Researcher: Here are the two sequences.
The target, [ribosomal protein bS18]-alanine N-acetyltransferase from Burkholderiales: MDLTLITPHYGRLGFADVDSILTIEERVYAHPWTRGNFTDSFSSGYEAFGFRGAEQDLFAYFVVMHILDELHLLNFAVDLPYQGQGYAKLLMDKLFTYAQEHASASILLEVRRSNVRAISVYEGAGFAAIGVRKGYYPAHDNQREDAIVMRRIC
The starting binder, a minibinder of 86 residues: NDDGGDNDGLTPEERAAKRALHFLISAIMKILEKIIEALEKYIKDSGDENGELGKKLNKIIEILEKIVRELAPEATIYYRSRHNLD

Here is the predicted structure of the unmutated complex.
Amino acid sequence: MDLTLITPHYGRLGFADVDSILTIEERVYAHPWTRGNFTDSFSSGYEAFGFRGAEQDLFAYFVVMHILDELHLLNFAVDLPYQGQGYAKLLMDKLFTYAQEHASASILLEVRRSNVRAISVYEGAGFAAIGVRKGYYPAHDNQREDAIVMRRIC
Amino acid sequence: NDDGGDNDGLTPEERAAKRALHFLISAIMKILEKIIEALEKYIKDSGDENGELGKKLNKIIEILEKIVRELAPEATIYYRSRHNLD
């Protein structure tokens, strides 16, 4: 396979894109967000952006909410066929540009302590762990898992 | 839209209650942010940034901002963030 990146089309996503987003969600997460989670997110004023290929196929996206001068990153996904090719970095650069354009002082996220891959990628992108939310995520057998709170200063 | 995002062991009724809480918390946060914006505008328009009233209002703004930041993770409590960056 040619390892040269395709040139993605970056753009805003909305209610019309929920079916495309859900198709990706189901491929990349064991416990995806539901249709209701996405429609509630858009109704609450959260914003989503993503990459499309030449055939207009959505293949990566993020969802954010604005809280004061903070930008909270709620969902970040790269579709399974596009993984391992550098698209996460490209989309994260779009996230950073978006934060600057909206005068955000920082980007924050919560991530499962056990999601060591995501934590490593975020650390490489300039995020630092700044705290722990004890028992934030449900886990097996009615147990809870901590969230690591991470922040990137813009 | 009765598909749960988390394996949380909740009944459909409990999930609906958490969904209602999401919208309530989001509305409270929007109101608080509008109050903060109004106070910031008043201080700027009055030129009182370093006066006694301006300093007191800035302290109130700091308290409100702290409350908004503490509410943020509760706004998404019935579905939580997802990250796949491969």
Where does this template sit on the target?

Modeller: Its two helices and C-terminal tail share one continuous site. The first helix faces the target's Asp40 to Tyr46 and Leu68. The second runs along the target's Ile67 to Glu70 and Arg133. The tail, a loop and short strand from Tyr79 to Asp86, lies among the target's Tyr29 to Trp33, Leu74 to Val78, Glu110, Arg117 and Tyr136 to Pro138. Treat the structures and every effect on binding as sensible estimates from a prediction model; nothing here has been measured.

Researcher: Start in the tail loop. Is Arg80 to Ala deleterious to binding of the target?

Modeller: Yes, strongly deleterious by prediction. In the template, the Arg80 side chain hydrogen-bonds to the backbone of the target's Tyr136 and packs on its Tyr136, Tyr137 and Pro138, despite the like charge of Arg144 nearby. With Ala80 the model can no longer place this residue with confidence. Alanine is probably too short and too nonpolar to replace those contacts. The template keeps Arg80.

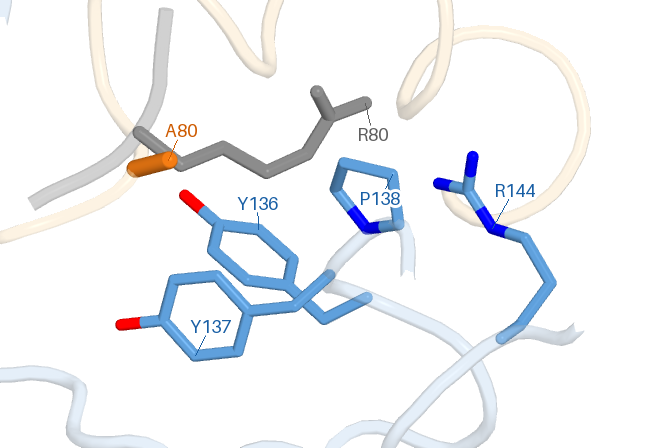
Arg80 to Ala, with the old side chain in gray, the new one in orange and the target's Tyr136, Tyr137, Pro138 and Arg144 in blue. Here and below, any dashes link polar atoms that lie close in one sampled model; the text follows the consensus of the predictions, so the two can differ.

Researcher: Could Pro73 to Leu, in the second helix, boost the avidity of the binder for the target?

Modeller: Yes, a boost is predicted. Pro73 packs on the target's Arg133; Leu73 instead makes a backbone hydrogen bond to it. Nearby, binder Thr76 gains hydrogen bonds to the target's Arg133 and Tyr136, and binder Glu33 gains one to the backbone of Leu68. Binder His22 and Tyr79 each lose a contact. A likely reason is that leucine suits a helix better than proline does. Leu73 joins the template.

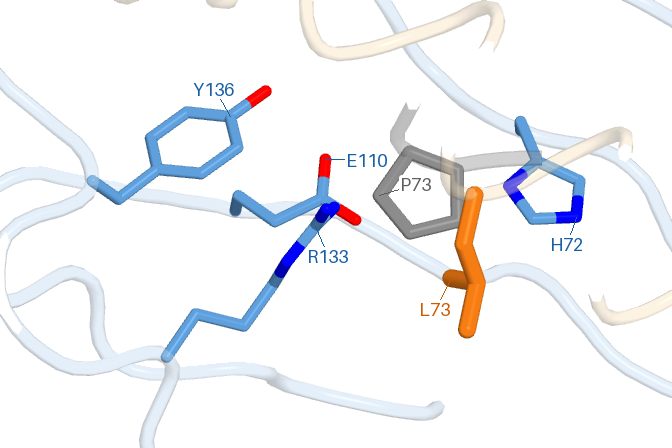
Pro73 to Leu, beside the target's Arg133 and Tyr136.

Researcher: Is the interaction with the target likely to be reinforced by a variant with Asn1 to Glu, Asn84 to Thr and Asp86 to Glu?

Modeller: No, it is predicted to be undermined. Position 1 has no firm contact either way. In the strand, Thr84 loses the side-chain hydrogen bonds that Asn84 makes to the target's Gln83 and the backbone of Val28, though it gains one to the backbone of Val78. In the tail, Asp86 forms a salt bridge with the target's Arg117, which Glu86 only grazes. Since both carry the same charge, the extra length may be what doesn't fit. The three changes can't be separated, and the template stays as it was.

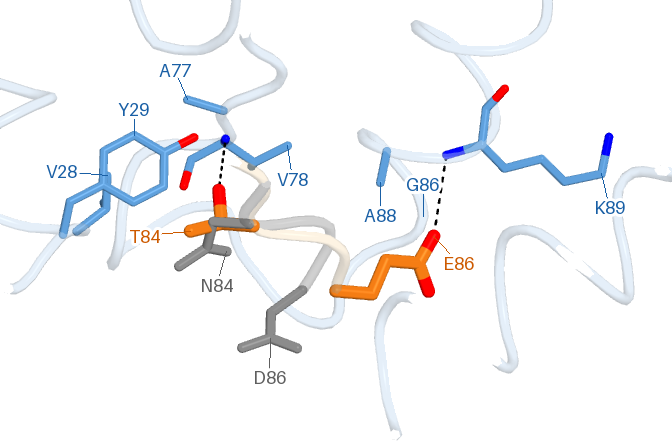
Asn84 to Thr and Asp86 to Glu, near the target's Val28, Tyr29 and Val78.

Researcher: Does Glu65 to Trp, in the second helix, strengthen or weaken the complex with the target?

Modeller: It weakens it, by a large predicted margin. Both side chains pack on the target's Leu68, and binder Leu73 even gains packing on the target's Arg133, while binder Arg69 lets go of Leu68. Those contacts don't account for so large a drop; tryptophan's bulk may be the trouble. Glu65 stays.

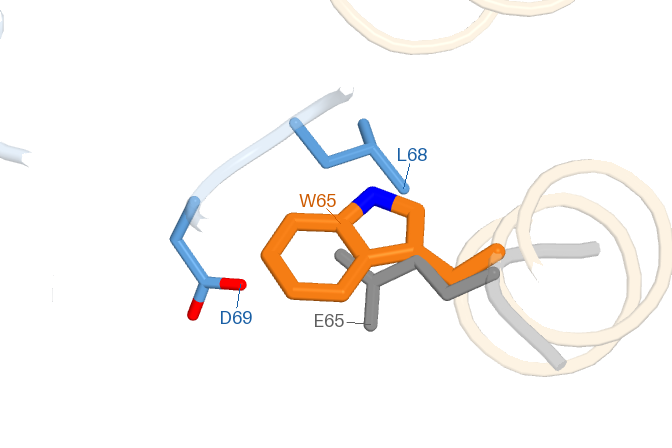
Glu65 to Trp, over the target's Leu68 and Asp69.

Researcher: Does Arg82 to Lys, in the strand, make this binder a weaker binder of the target?

Modeller: No, predicted binding is about unchanged. Lys82 keeps the packing on the target's Tyr29 and Trp33, the side-chain hydrogen bond to the backbone of His31, and the backbone pairing with Leu74 and Phe76. It does sit near the like charge of the target's Arg112, and binder Thr76 and Ser81 lose some hydrogen bonds. Keeping a long, positive side chain probably explains the tolerance. With no gain, Arg82 stays.

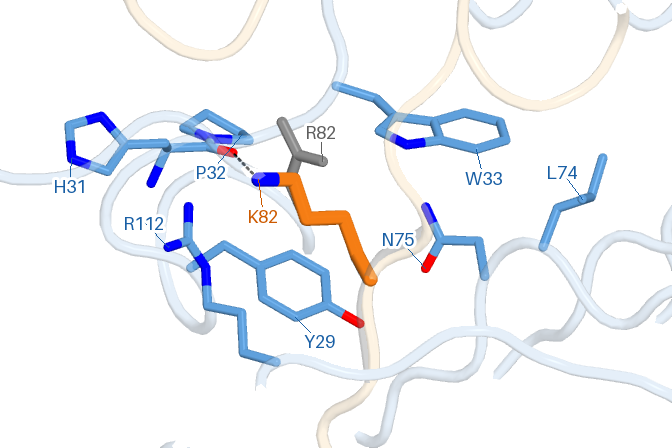
Arg82 to Lys, among the target's Tyr29, His31, Trp33 and Arg112.

Researcher: Next, four changes: Asp3 to Gly and Gly4 to Asn in the N-terminal loop, Ile77 to Lys at the end of the second helix, and Tyr79 to His just after it. Is this deleterious to binding of the target?

Modeller: No, it is predicted to be advantageous. Asn4 hydrogen-bonds to the target's His31 and the backbone of His140, where Gly4 had no side chain to offer. Gly3 gives up packing on His31. Lys77 packs on the target's Tyr136 instead of Arg133. His79 keeps to the target's Trp33, Asn37 and Tyr46, and its side chain hydrogen-bonds to Ser41. The gain belongs to the set, not to any one change. All four enter the template.

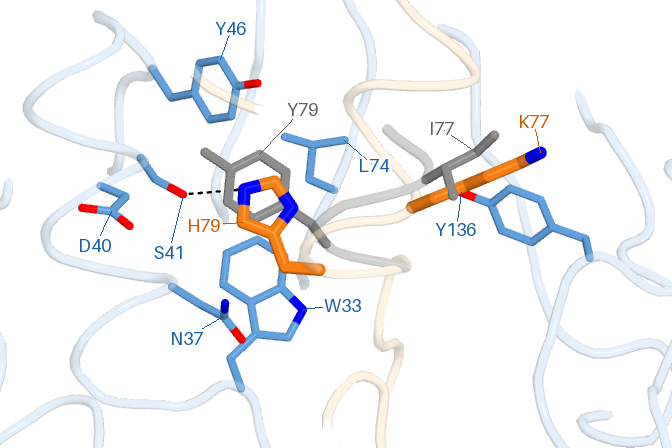
Tyr79 to His and Ile77 to Lys, near the target's Trp33, Asn37, Ser41, Tyr46 and Tyr136.

Researcher: Could Glu33 to Leu, Arg69 to Gln, His79 to Met and Asn84 to Glu together boost the avidity of the binder for the target?

Modeller: No, they are predicted to reduce binding. Leu33 still packs on the target's Leu68 but loses the hydrogen bond to its backbone. Gln69 loses the salt bridge with the target's Glu70. Met79 loses the hydrogen bond to Ser41, and Glu84 the one to the backbone of Val28. The common thread may be lost polar contacts, though no single change can be blamed. The template is unchanged.

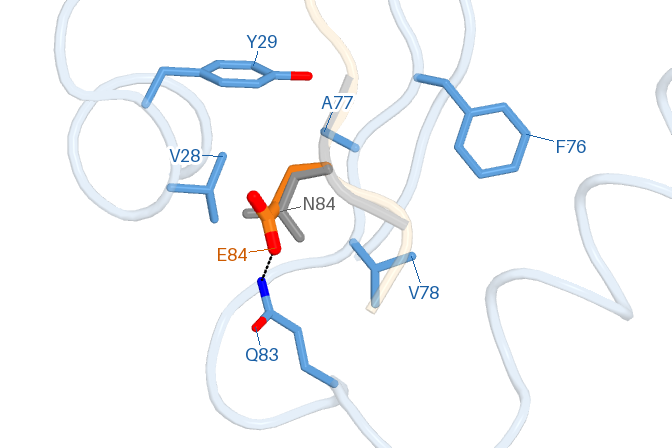
Asn84 to Glu, beside the target's Val28, Tyr29, Val78 and Gln83.

Researcher: Take position 84 alone. Is the interaction with the target likely to be reinforced by Asn84 to Leu?

Modeller: No, it is likely undermined, on the model's account. Leu84 keeps backbone hydrogen bonds to the target's Tyr29 and Phe76, but loses the backbone pairing with Val78 and both side-chain hydrogen bonds, to Gln83 and to the backbone of Val28. Leucine has no polar group to make them, which is probably the reason. Here the loss does belong to position 84, and Asn84 stays.

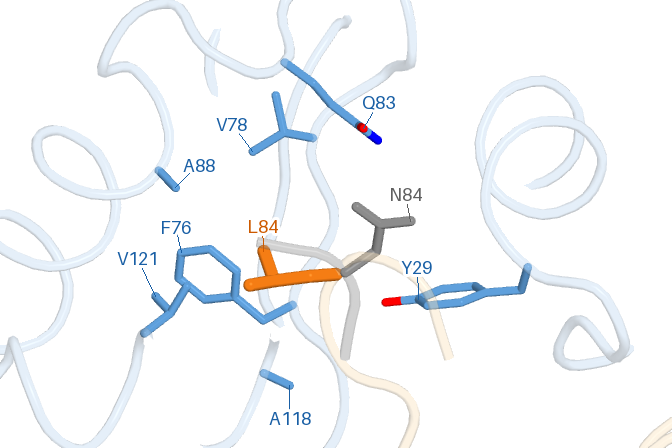
Asn84 to Leu, facing the target's Tyr29, Phe76, Val78 and Gln83.

Researcher: Does a variant with Asn4 to Ser, Arg80 to Met and His83 to Phe strengthen or weaken the complex with the target?

Modeller: It weakens it greatly, by prediction. Ser4 loses Asn4's steady contacts with the target's His31, Ala139 and His140. Met80 still packs on Tyr137 and Pro138, without Arg80's hydrogen bonds. In the strand, His83 hydrogen-bonds to the target's Tyr122 and the backbone of Glu110; Phe83 gives those up for wider packing, including on the target's Leu74 and Phe76. Added greasy contact apparently doesn't repay the lost polar ones. The shares are unknown, and the template holds.

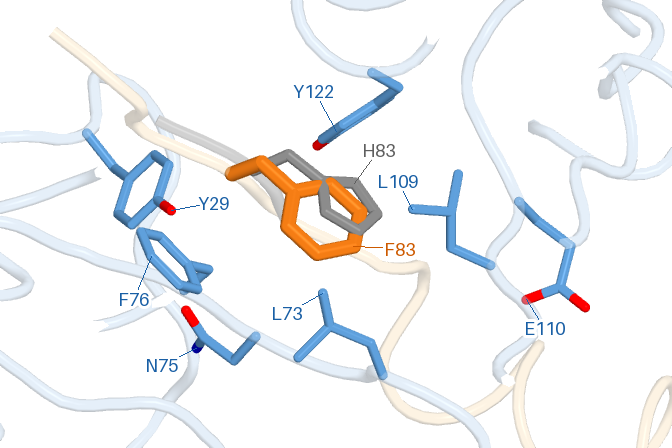
His83 to Phe, near the target's Phe76, Leu109, Glu110 and Tyr122.

Researcher: Does combining Asp6 to Glu, Leu73 to Phe, Arg82 to His and Leu85 to Lys make this binder a weaker binder of the target?

Modeller: Yes, far weaker by prediction. Leu85, in the tail, packs on the target's Phe76, Ala118, Val121 and Tyr122; Lys85 barely reaches that patch, perhaps because a charge is unwelcome in a greasy pocket. His82 keeps most of Arg82's contacts but loses the backbone hydrogen bond to Tyr29. Phe73 packs much as Leu73 does, and position 6 matters little to the contacts. The blame can't be divided, and none of the four is kept.

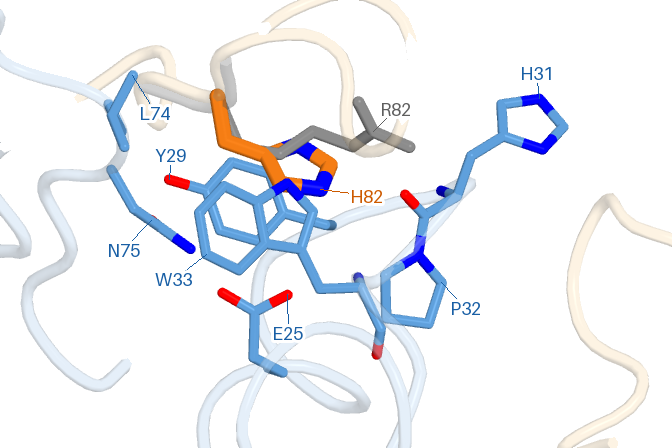
Arg82 to His, among the target's Tyr29, His31, Pro32 and Trp33.

Researcher: In the N-terminal loop, are Asn1 to Asp, Asn7 to Asp and Asp8 to Pro deleterious to binding of the target?

Modeller: No, the set is predicted to be about neutral. Asp1 gains a hydrogen bond to the backbone of the target's Gly36, while positions 7 and 8 go from faint contact to none. Elsewhere, binder Asn4 loses its packing on Ala139 and His79 its hydrogen bond to Ser41. This stretch probably contributes little, so small trades cancel. The template stays put.

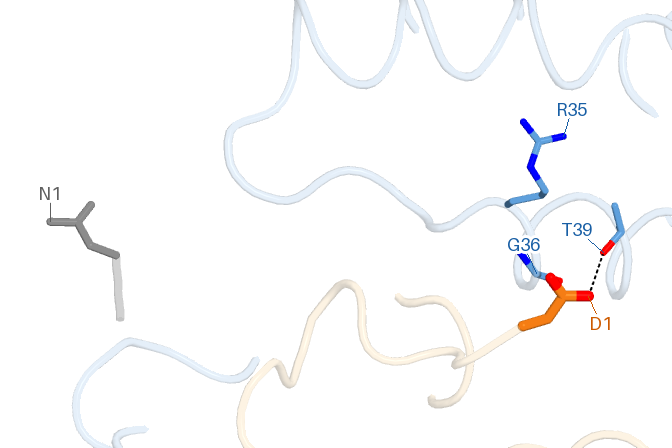
Asn1 to Asp, near the target's Arg35, Gly36 and Thr39, with the old binder laid onto the new pose.

Researcher: Back to the second helix. Could Glu65 to Thr boost the avidity of the binder for the target?

Modeller: No, binding is predicted to stay about level. Thr65 packs on the target's Leu68 as Glu65 does, though binder Arg69 no longer packs there. The position seems to accept a modest side chain with or without charge. Glu65 remains in the template.

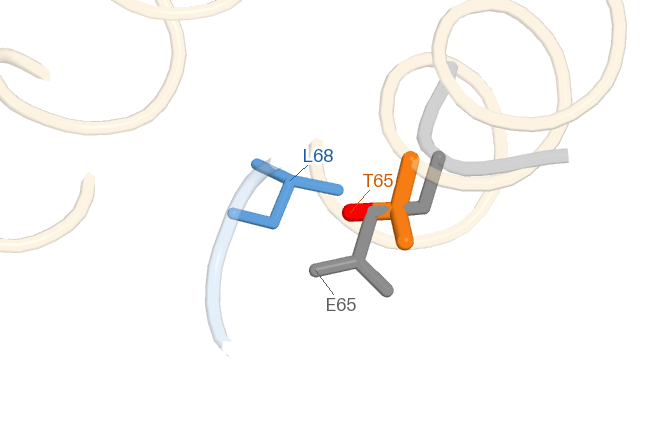
Glu65 to Thr, over the target's Leu68.

Researcher: Is the interaction with the target likely to be reinforced by Arg19 to His in the first helix, Thr76 to Met in the second, and Arg80 to Ile and His83 to Phe in the tail?

Modeller: No, the model expects it to be undermined, and the binder's pose shifts. His19 still hydrogen-bonds to the target's Asp40 but without Arg19's salt bridge. Met76 trades a hydrogen bond to Tyr136 for packing on the target's Met65, His72 and Leu74. Ile80 keeps Arg80's packing but none of its hydrogen bonds, and Phe83 finds no steady contact. Loss of polar anchors is a plausible cause, shared among four changes. The template is unchanged.

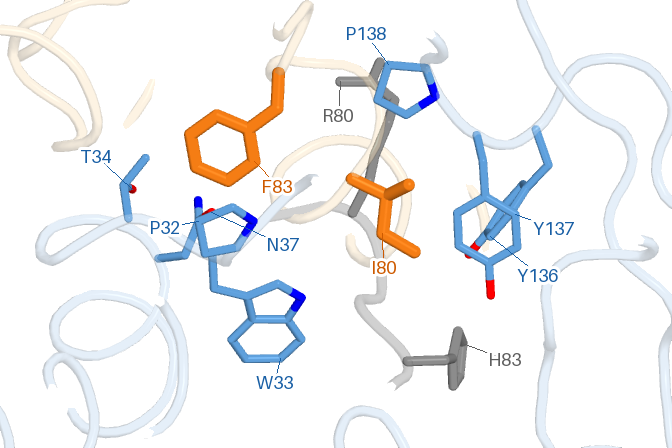
His83 to Phe and Arg80 to Ile, near the target's Trp33, Tyr136, Tyr137 and Pro138, with the old binder laid onto the new pose.

Researcher: Do Arg19 to Met, Glu65 to Ala and Leu73 to Ile, all in the helices, strengthen or weaken the complex with the target?

Modeller: Together they weaken it, by prediction. Met19 packs on the target's Asp40 but, being uncharged, can't form the salt bridge. Ala65 only brushes Leu68, and Ile73 keeps Arg133 but loses Tyr136. Each gives something up, so the cause stays open. All three are dropped.

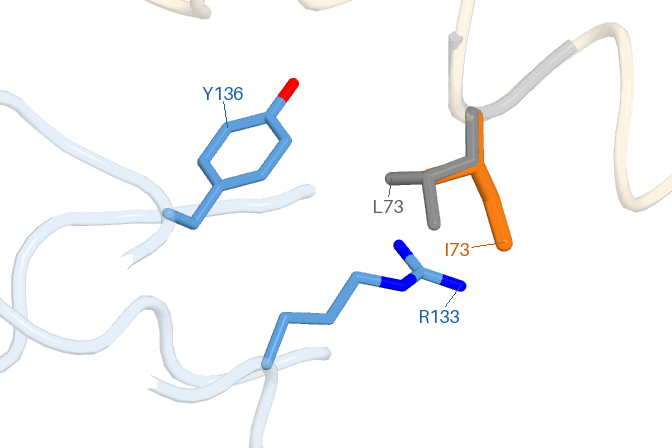
Leu73 to Ile, beside the target's Arg133 and Tyr136.

Researcher: Does a variant with Lys30 to Pro and Ile36 to Asp in the first helix, plus Arg69 to Phe in the second, make this binder a weaker binder of the target?

Modeller: Yes, much weaker by prediction. The model can't settle any of the three new residues against the target. Before, Arg69 packs on the target's Leu68 and forms a salt bridge with Glu70, while Lys30 and Ile36 touch only lightly. Proline tends to break a helix, which may matter more than any lost contact, but the variant doesn't isolate it. The template keeps its originals.

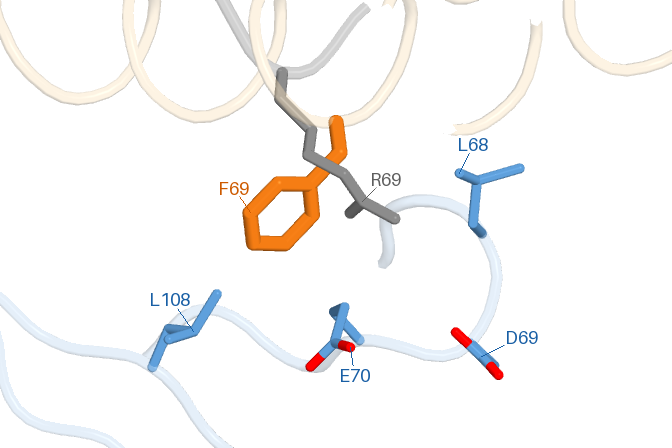
Arg69 to Phe, near the target's Leu68, Asp69 and Glu70.

Researcher: Are Asp2 to Arg and Asn4 to Asp in the N-terminal loop, with Phe23 to Lys in the first helix, deleterious to binding of the target?

Modeller: No, the prediction is roughly neutral. Asp4 keeps its hydrogen bond to the target's His31 and swaps the one to His140 for a backbone bond to Arg112. Position 2 barely touches the target in either form. Lys23 loses most of Phe23's packing on Asp40 and Ser43, while binder His22 gains a hydrogen bond to Tyr46. Small losses and gains may offset each other. Nothing is carried forward.

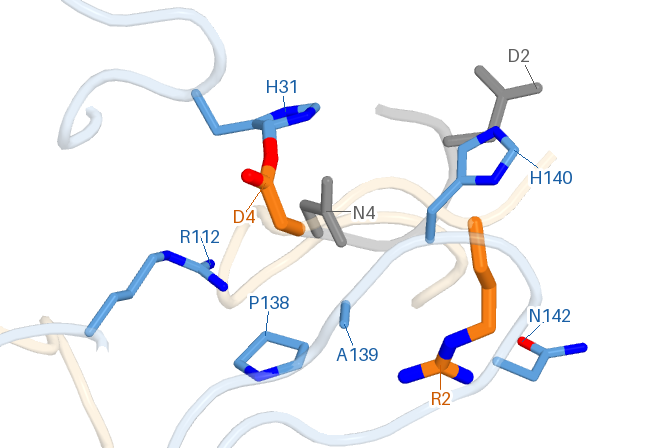
Asn4 to Asp and Asp2 to Arg, near the target's His31, Arg112, Ala139 and His140.

Researcher: Could His22 to Phe and Glu33 to Gln in the first helix, with Leu85 to Pro in the tail, boost the avidity of the binder for the target?

Modeller: Yes, a boost is predicted. His22 only grazes the target's Ser44 and Tyr46; Phe22 packs on both and on Asp40, as a larger aromatic ring plausibly would. Gln33 keeps the hydrogen bond to the backbone of Leu68, without Glu33's packing. Pro85 covers the same Phe76, Ala118, Val121 and Tyr122 as Leu85. Phe22 shows the clearest new contact, but the credit is shared. All three enter the template.

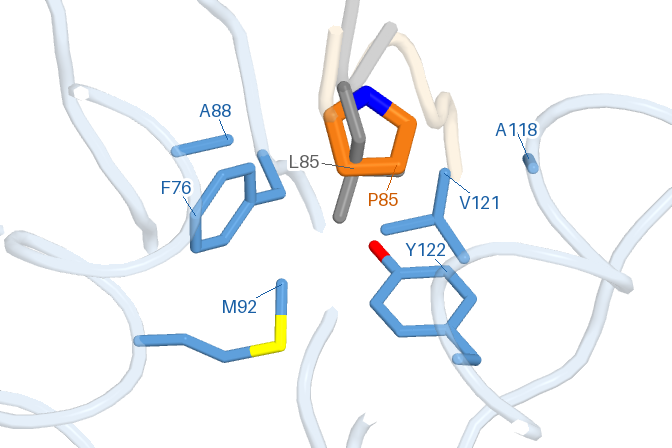
Leu85 to Pro, against the target's Phe76, Ala118, Val121 and Tyr122.

Researcher: Is the interaction with the target likely to be reinforced by Asp2 to Asn, Asp6 to Glu, Phe23 to Asn and Ala72 to Lys?

Modeller: No, it is predicted to be badly undermined. In the second helix, Ala72 packs on the target's Ile67. Lys72 adds packing on Met65 and His72, a hydrogen bond to His72 and a salt bridge with Glu110, which should look like a gain. Asn23 loses Phe23's packing on Asp40 and Ser43, and positions 2 and 6 have little to lose. The contacts don't explain the size of the drop. The template stands.

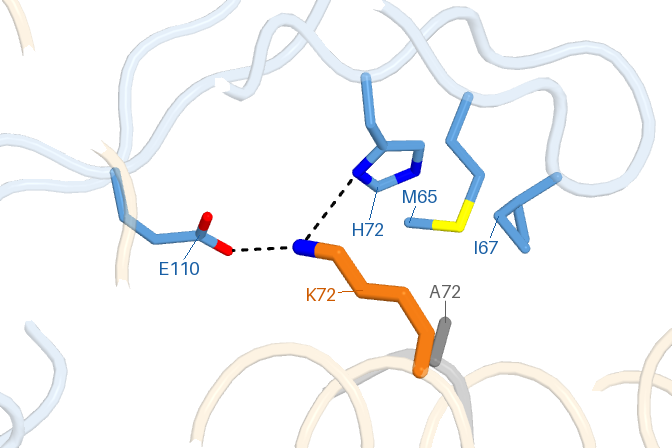
Ala72 to Lys, among the target's Met65, Ile67, His72 and Glu110.

Researcher: Does a variant with Gly3 to Arg, Ala72 to Glu and Arg82 to Met strengthen or weaken the complex with the target?

Modeller: It weakens it, by prediction. Glu72 packs on the target's Met65, Ile67 and His72, but sits near the like charge of Glu110, a probable source of strain. Met82 loses Arg82's side-chain hydrogen bond to the backbone of His31. Arg3 finds no steady contact. Positions 72 and 82 can't be told apart here, and the template stays as it was.

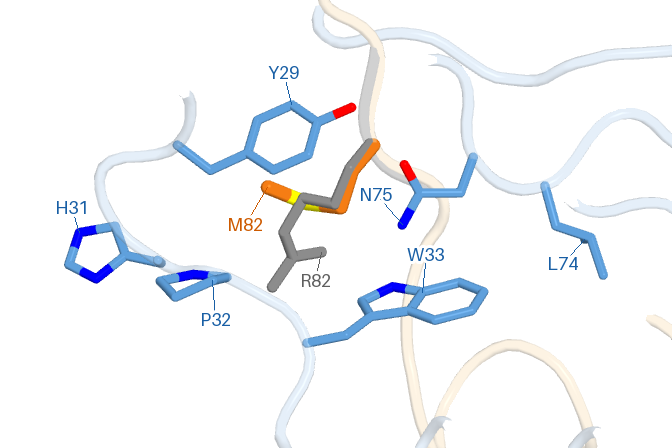
Arg82 to Met, among the target's Tyr29, His31, Pro32 and Trp33.

Researcher: Which design is the overall best, then?

Modeller: The template that took in Phe22, Gln33 and Pro85, on top of Leu73 and the set of Gly3, Asn4, Lys77 and His79. It is predicted to bind far more strongly than the starting design.
The best design: NDGNGDNDGLTPEERAAKRALFFLISAIMKILQKIIEALEKYIKDSGDENGELGKKLNKIIEILEKIVRELALEATKYHRSRHNPD

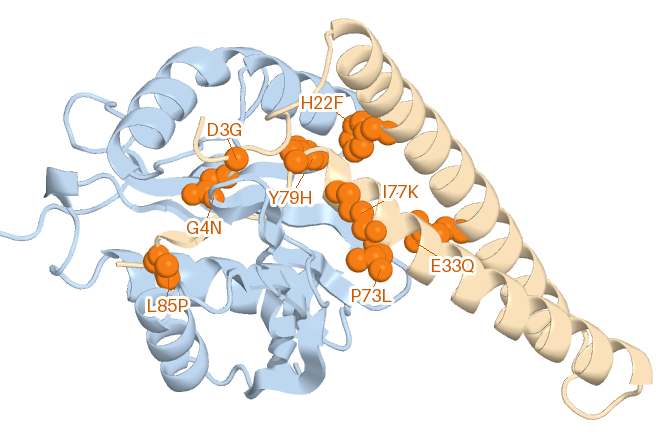
The whole complex, with the target in pale blue, the binder in pale orange and the side chains that differ from the start as orange spheres.

Researcher: What does this target want from a binder?

Modeller: The predictions favor a polar, well-anchored tail. Arg80 is the clearest need: alanine alone costs a great deal, and Met and Ile appear only in losing sets. Asn84 should keep its hydrogen-bonding side chain, since leucine alone weakens binding. Position 82 accepts lysine as well as arginine, while His and Met sit in losing sets. His83 and Asp86 look worth keeping, though their replacements were never tested alone. Position 85 seems to want a compact, nonpolar residue: proline and leucine both fill the patch, and lysine doesn't.

On the helices, Leu73 is favored over proline. Position 65 tolerates threonine but not tryptophan. Less certainly, because the changes came in groups, the predictions favor Arg19 and Arg69 facing the target's acidic Asp40 and Glu70, an aromatic residue at 22, and a small Ala72, with neither charge tried there paying off. Position 23 is unresolved: lysine passes in one set, and asparagine falls in another. The first few loop residues are mostly forgiving, though Asn4 makes useful contacts.

So the things to avoid are trimming the tail's polar side chains, putting a charge into the greasy patch at 85, and adding bulk at 65. New contacts alone are no guarantee, as Lys72 shows.